A glutamine at the end of a helix, with a proline one turn before it and leucines on a neighbouring helix, marks the site studied here. It belongs to the Mth938-like domain-containing protein of Caldichromatium japonicum, and the binder is a nanobody. All structures and binding outcomes below are predictions, with no experimental affinity data behind them.

The target, possibly one domain of the full protein: MKFAEIEQTEGHLVEAHGPGWVRISGQRYTQGLILTPAEIVSPWGPACASELDLEHLLDLTRFAPEVILIGTGQTTALLDPLLQAPFIQQRIGVEWMTTAAACRTYNILVAEGRRVVAALIID

The starting nanobody: QVQLQESGGGLVQPGGSLRLSCAASGSSSRILIMGWYRQAPGKQREQVATIFITGAARYADSVKGRFTISRDNAKNTVYLQMNSLKPEDTAVYYCNAFYAVSKKGVDESWGQGTQVTVSS

Folding the sequences together gives this model.
């Protein structure tokens, strides 16, 4: 009998969230962060979504994402569509939504085996 | 405004290697993405390899493991090392750059192209 390589669902997942906080892998975060299954980078990013710029989004490319999820805080912020242009060219999806929705979507996409990077503004 | 100049193309036998270079000039703007696209006769232009200013690289599946993209940010120059070349790699190779024109805006430049021919 051959052992198959054990596939483990490892890595960071969002456990809970609420106004002004997100809990990931037993830790509570109140500052903006980057979330991948492999690592959490905090603090990260602007205090509010209106301050997002190309440099913030370019920083996310180092995780080789298939999809970038932007949590814009407690409400959905209007983001400049021009921020998507470099990523569309590279076939990287960029989606923005409330941080609560981003947390749920991140967990779903990770469970589906997608390479996702979540950038969460926590306000 | 950003001008791109390719070099390094030519004729090579199957299994051979070439190294393409592309230098950007004409602006002090940050060049966010540089890369190589190619177009074979009768086909649409396709992405070969691109590299972000952060060093993150992406490759077409057909060239993974054979081609390596790198960039020198100080010189605003991108390189494509092409190994184990096949006849299907024959194409005009175009350099491309996306560069910042503001905190949220970008523009794009293309080079003139350099011919790569892989044949006996």
């Amino acid at each position: 009998m051959k052992f198959a390589e054990i596939e483990q669902t490892e890595g960071h997942l969002v456990e809970a969230h609420g106004p002004g906080w997100v809990r990931i892998s037993g830790q509570r975060y109140t500052q903006g962060l980057i979330l991948t299954p492999a690592e959490i980078v905090s603090p990260w990013g602007p205090a509010c979504a209106s301050e997002l710029d190309l440099e913030h989004l370019l920083d996310l490319t180092r995780f080789a994402p298939e999809v970038i999820l932007i949590g814009t805080g407690q409400t959905t912020a209007l983001l400049d569509p021009l921020l998507q242009a470099p990523f569309i060219q590279q076939r990287i999806g960029v989606e923005w939504m409330t941080t609560a929705a981003a947390c749920r979507t991140y967990n779903i996409l990770v469970a589906e085996g997608r390479r996702v990077v979540a950038a969460l503004i926590i306000d | 405004q950003v001008q791109l100049q390719e070099s390094g193309g030519g004729l090579v036998q199957p299994g051979g290697s070439l190294r393409l270079s592309c230098a950007a000039s004409g602006s002090s703007s940050r060049i966010l993405i540089m890369g190589w696209y190619r177009q074979a006769p009768g086909k649409q232009r396709e992405q070969v390899a691109t590299i972000f200013i952060t060093g993150a690289a992406r490759y077409a599946d057909s060239v993974k493991g054979r081609f390596t993209i790198s960039r020198d940010n100080a010189k605003n120059t991108v390189y494509l090392q092409m190994n184990s070349l096949k006849p299907e790699d024959t194409a005009v190779y175009y350099c491309n750059a996306f560069y910042a024109v503001s905190k949220k805006g970008v523009d794009e430049s293309w080079g003139q192209g350099t011919q790569v021919t892989v044949s006996s």

Residues are numbered sequentially along each chain, not by an antibody scheme. The glutamine is target Q90. Each trial makes one or more substitutions in the parent, meaning the best design so far.

## Trial 1: I33Q

For I33Q, the predicted affinity goes down. In the parent, I33 of the binder's CDR1 rests against target P86 and Q90, while the variant cannot be placed on the target with confidence. A proline ring offers a nonpolar surface, which probably suits isoleucine better than a flexible, polar glutamine.

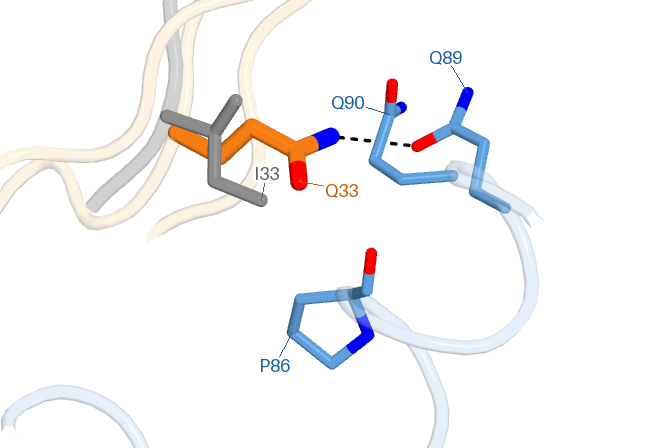
Close-up of I33Q with target P86, Q89 and Q90; in all close-ups the old side chain is gray, the new one orange and the target's residues blue. The close-ups each come from a single predicted structure, whose polar contacts are dashed; the text counts only contacts that most of the models share.

## Trial 2: F52I

The model says F52I weakens the interface. Binder F52, in CDR2, lies across target L58, T61 and Q90, linking the two helices. With isoleucine there, no reliable binding arrangement emerges. Both side chains are hydrophobic, so the likely difference is the reach and flat shape of the ring.

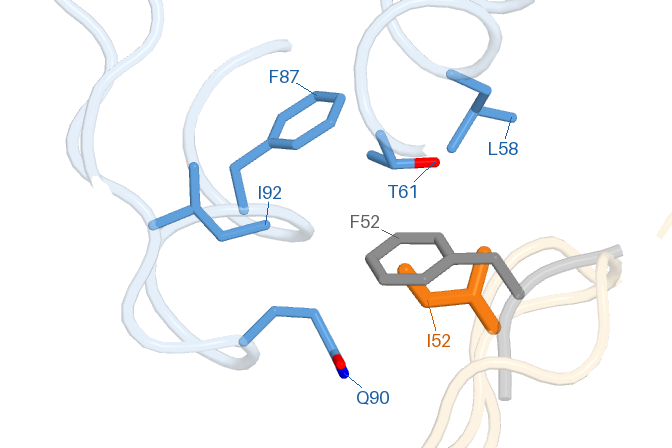
Close-up of F52I with target L58, T61, F87, Q90 and I92.

## Trial 3: T54I

Carrying T54I, the binder is predicted to hold the target about as well as the parent does. Its CDR2 threonine hydrogen-bonds to target T61, whereas isoleucine packs against target D59, T61 and R62. The added packing may make up for the lost hydroxyl. A tie leaves the parent in place.

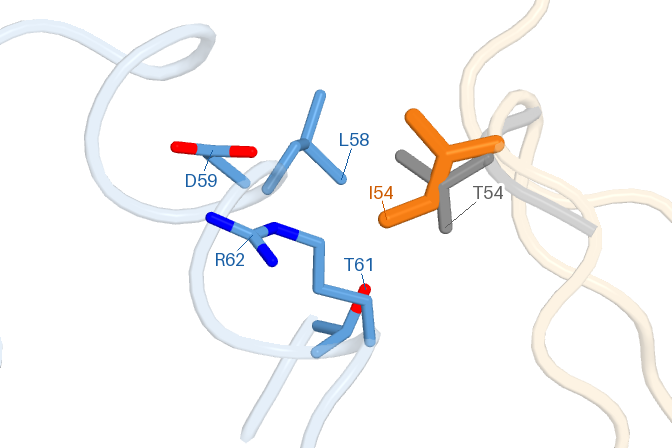
Close-up of T54I with target L58, D59, T61 and R62.

## Trial 4: L32F

L32F leaves the modelled binder about as sticky as before. In CDR1, L32 touches target L58, and the larger phenylalanine reaches target L54 too. Elsewhere, binder Q47 loses its hydrogen bond to target Q90, and binder V106 leaves target P86. These losses may cancel the local gain, and L32 stays.

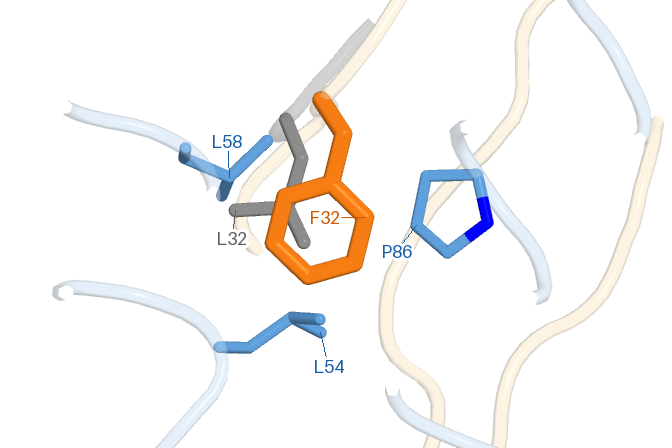
Close-up of L32F with target L54, L58 and P86.

## Trial 5: R58S

In the predicted standing, R58S roughly matches the parent. Binder R58, in CDR2, hydrogen-bonds to the backbone of target Q90 and packs against Q90 and I92, but also sits near the like charge of target R115. Serine makes no lasting contact.

Meanwhile, binder F52 gains target F87 and binder I53 gains target L58, while binder K104 loses target D80. The new packing and relief from repulsion may offset the losses. R58 stays.

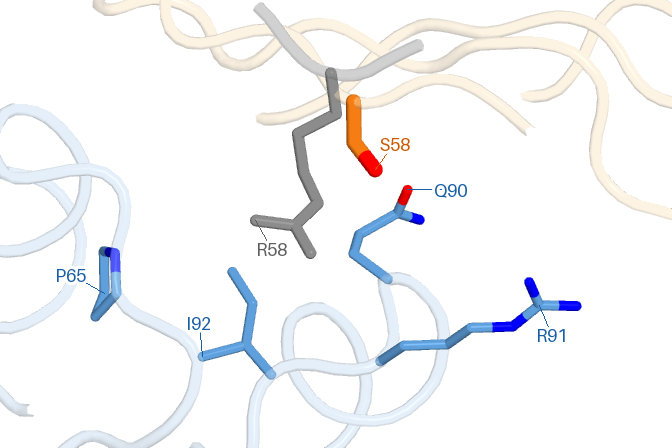
Close-up of R58S with target P65, Q90, R91 and I92.

## Trial 6: V106T

My read of the prediction for V106T is a large gain in affinity. Valine in this CDR3 position packs against target L54 and P86, while threonine only grazes target L54, A85 and P86, so the contacts do not explain the gain. Threonine keeps valine's branched shape but replaces a methyl with a hydroxyl, which might suit a partly exposed position or the loop's conformation. V106T is carried forward.

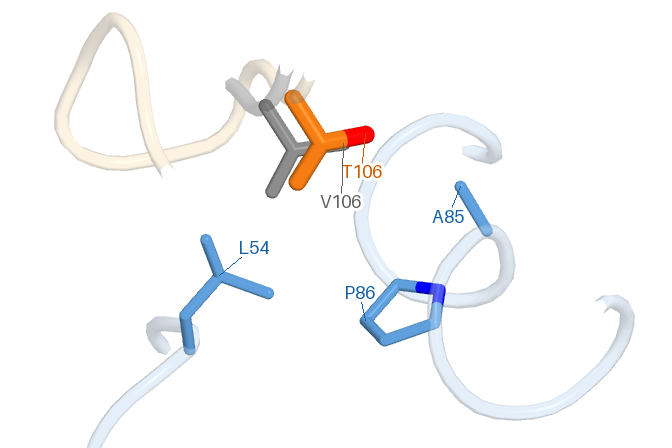
Close-up of V106T with target L54, A85 and P86.

## Trial 7: F52M

With F52M, computed affinity drops sharply. In the new parent, binder F52 touches target L58, T61, Q90 and I92; methionine keeps only T61 and Q90. Its CDR2 neighbours also lose packing: T50 against target Q90, A56 against target T61, and R58 against target I92. Binder K104 does gain target D53. The wider losses suggest that the rigid ring helps seat the whole loop, as a flexible chain cannot.

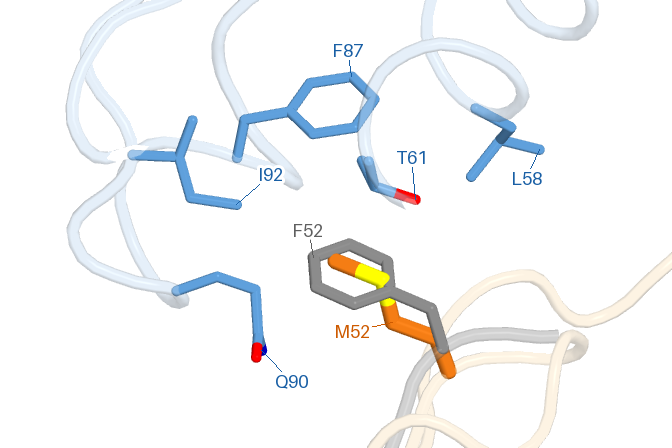
Close-up of F52M with target L58, T61, F87, Q90 and I92.

## Trial 8: F52L

According to the model, F52L greatly weakens the interface. The binder gives up the ring that spans target L58, T61, Q90 and I92, and its position on the target becomes uncertain. Like isoleucine and methionine, leucine supplies hydrophobic bulk but apparently not the shape this surface needs.

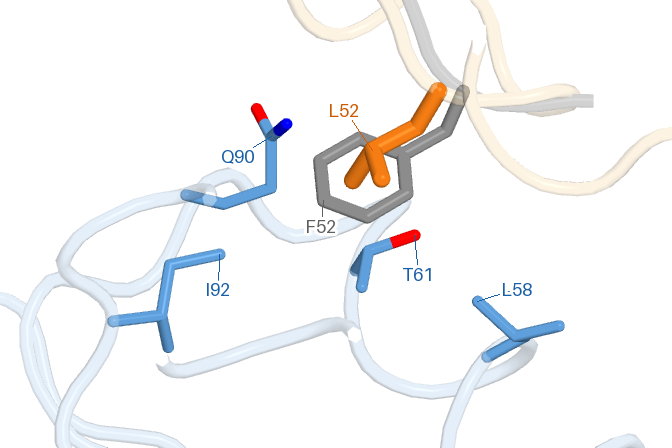
Close-up of F52L with target L58, T61, Q90 and I92.

## Trial 9: F98Y

With F98Y, the binder forms a predicted interaction about equal to the parent's. Binder F98, in CDR3, lies against target A85, P86 and Q89. Tyrosine keeps only Q89 but adds a hydrogen bond to it, and binder L32 picks up target L54. This looks like an even trade, and it is not kept.

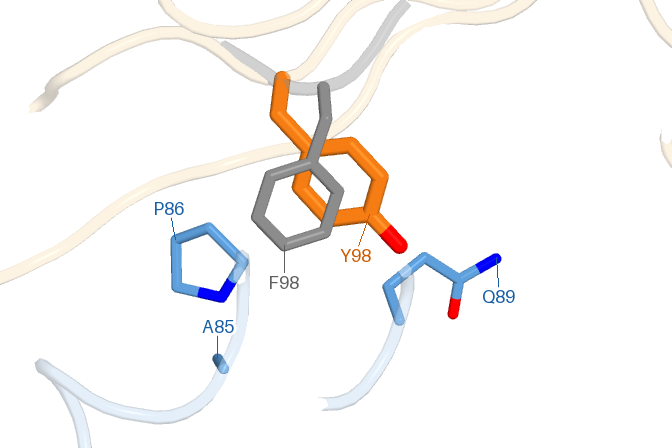
Close-up of F98Y with target A85, P86 and Q89.

## Trial 10: T54W

T54W makes the modelled binder less sticky. Tryptophan packs against target L58 and R62, but the threonine's hydrogen bond to target T61 disappears, as does binder A56's contact with T61. Isoleucine gave up that bond without penalty, so the likelier problem is a bulky ring easing this part of CDR2 away from T61.

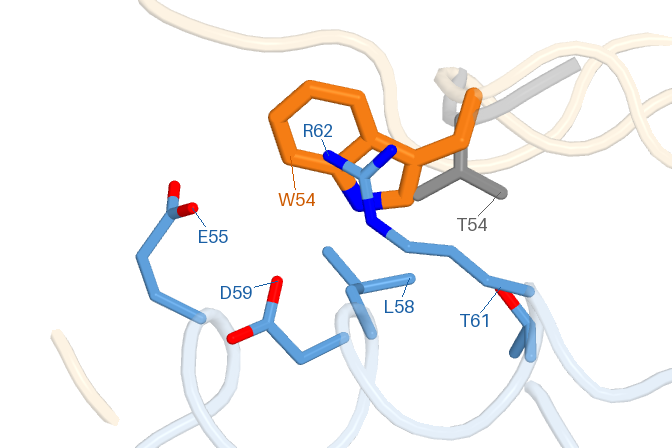
Close-up of T54W with target E55, L58, D59, T61 and R62.

## Trial 11: F98A

F98A outperforms the parent in predicted binding. Alanine abandons the ring's contacts with target A85, P86 and Q89 and makes no steady ones itself. Binder N96 also loses its hydrogen bond to target Q89, and binder R58 its packing against target I92.

In exchange, binder L32 reaches target L54, binder F52 reaches target F87, and binder I53 reaches target L58. Removing the ring may let CDR1 and CDR2 settle onto this hydrophobic patch, although similar gains accompanied ties in trials 5 and 9 and cannot be the whole explanation. F98A joins V106T in the parent.

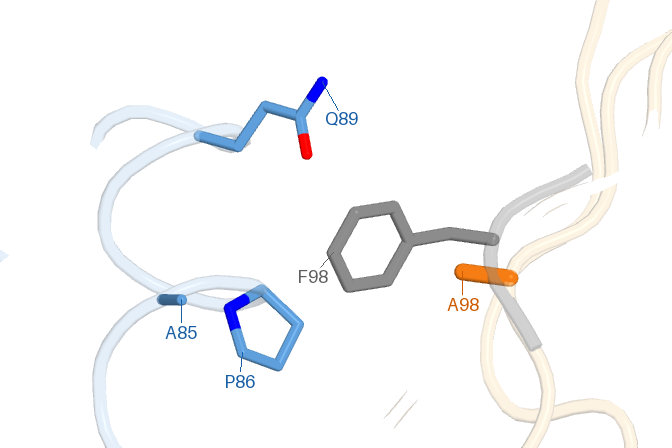
Close-up of F98A with target A85, P86 and Q89.

## Trial 12: I33L/A98I

I read I33L/A98I as a probable loss in computed affinity. Binder L33 keeps target Q90 but loses the P86 contact that isoleucine made, and binder I98 only brushes target Q89, where alanine had no steady contact. Framework Y37 gains a hydrogen bond to target Q89, while binder K104 loses target D53. Poorer coverage of the proline or renewed bulk at binder position 98 could be responsible; the paired change cannot separate them.

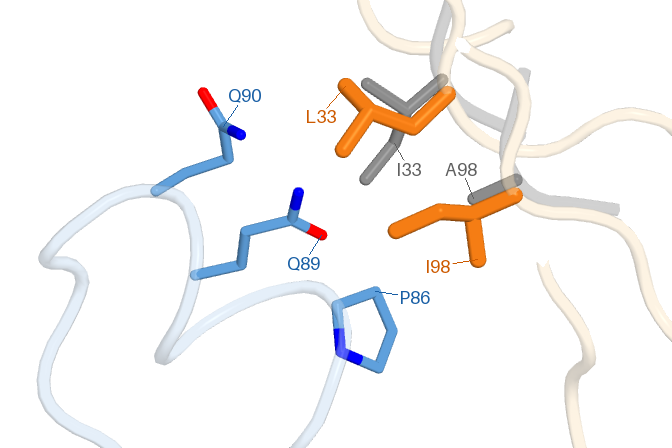
Close-up of I33L/A98I with target P86, Q89 and Q90.

## Trial 13: R30K

For R30K, predicted affinity is essentially flat. At this CDR1 position, arginine and lysine both pack against target E55 and form a salt bridge with it. Either long, positive side chain seems able to serve the glutamate, and R30 stays.

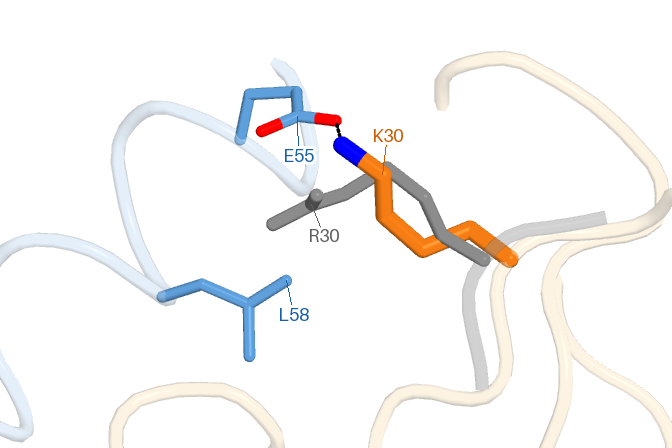
Close-up of R30K with target E55 and L58.

## Trial 14: R58N

The model says R58N leaves the interface about as strong as before. Arginine packs against target Q90 and hydrogen-bonds to its backbone, while the shorter asparagine hardly reaches it. Binder Q47 also loses its bond to target Q90, and binder K104 its contact with target D53. As with serine, the arginine appears dispensable, but the parent is unchanged.

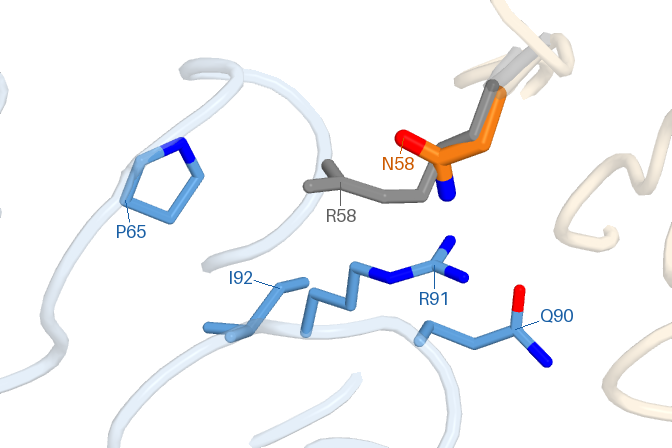
Close-up of R58N with target P65, Q90, R91 and I92.

## Trial 15: F52L

Carrying F52L, now alongside V106T/F98A, the binder is predicted to interact far more weakly than the parent. Here binder F52 touches target T61, F87, Q90 and I92, and leucine again yields no dependable model of the complex. The change in CDR3 does not seem to relieve the need for the ring.

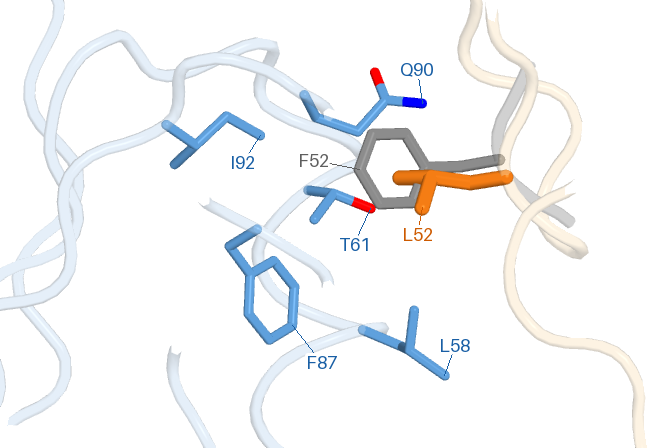
Close-up of F52L with target L58, T61, F87, Q90 and I92.

## Trial 16: R58N/G105S

R58N/G105S makes the modelled binder stickier. Binder N58 gives up arginine's packing against target Q90, but keeps the hydrogen bond to its backbone and adds one to target R91. In CDR3, G105 only skims target L54, whereas S105 packs against target L82. Next door, binder K104 gains a backbone-to-backbone hydrogen bond with target L83 and loses contact with target D80.

R58N alone tied with this same parent, so the gain presumably comes from G105S or from the combination. Serine is less flexible than glycine and may steady the loop against the target. Both substitutions are kept.

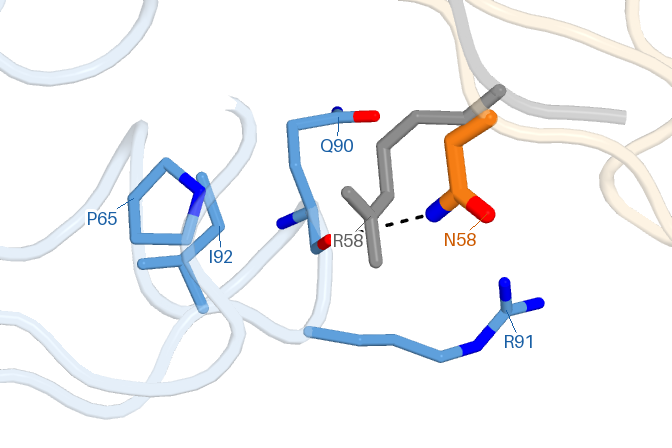
Close-up of R58N with target P65, Q90, R91 and I92.

## What the target asks of a binder

The best design overall carries R58N/F98A/G105S/V106T. It is predicted to bind far better than the starting nanobody, with a confidently modelled interface.

Its sequence: QVQLQESGGGLVQPGGSLRLSCAASGSSSRILIMGWYRQAPGKQREQVATIFITGAANYADSVKGRFTISRDNAKNTVYLQMNSLKPEDTAVYYCNAAYAVSKKSTDESWGQGTQVTVSS

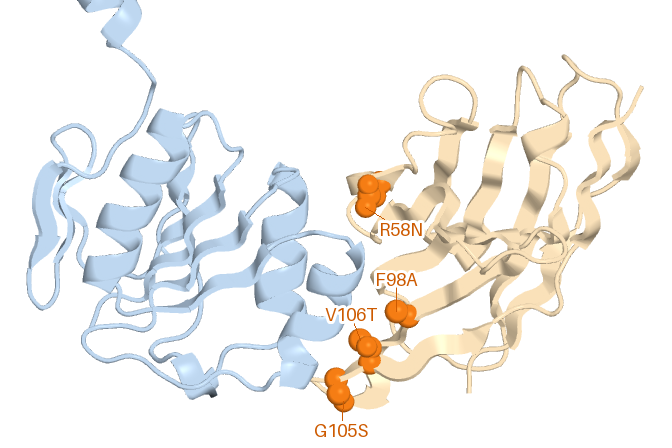
The whole final complex, with the target pale blue, the binder pale orange and the side chains that differ from the start as orange spheres.

Above all, the predictions favor phenylalanine at binder position 52, where it spans target L58, T61, F87, Q90 and I92. Around it, binder I33 covers target P86 and Q90, and binder L32 and I53 pack against the target's leucines. Polar contacts frame this core: binder T50 bonds to target Q90, binder T54 to target T61, and binder N58 to the Q90 backbone and R91. Arginine or lysine at binder position 30 pairs with target E55.

In CDR3, the predictions favor small side chains: alanine at 98, threonine at 106 and, at least together with N58, serine at 105. Binder K103 and K104 attach this loop through backbone hydrogen bonds to target L54 and L83.

They argue against isoleucine, leucine or methionine at binder position 52, glutamine at 33, tryptophan at 54 and the pair I33L/A98I. Added bulk deserves caution too: the extra reach of L32F brings no predicted benefit, while removing the ring at binder position 98 does.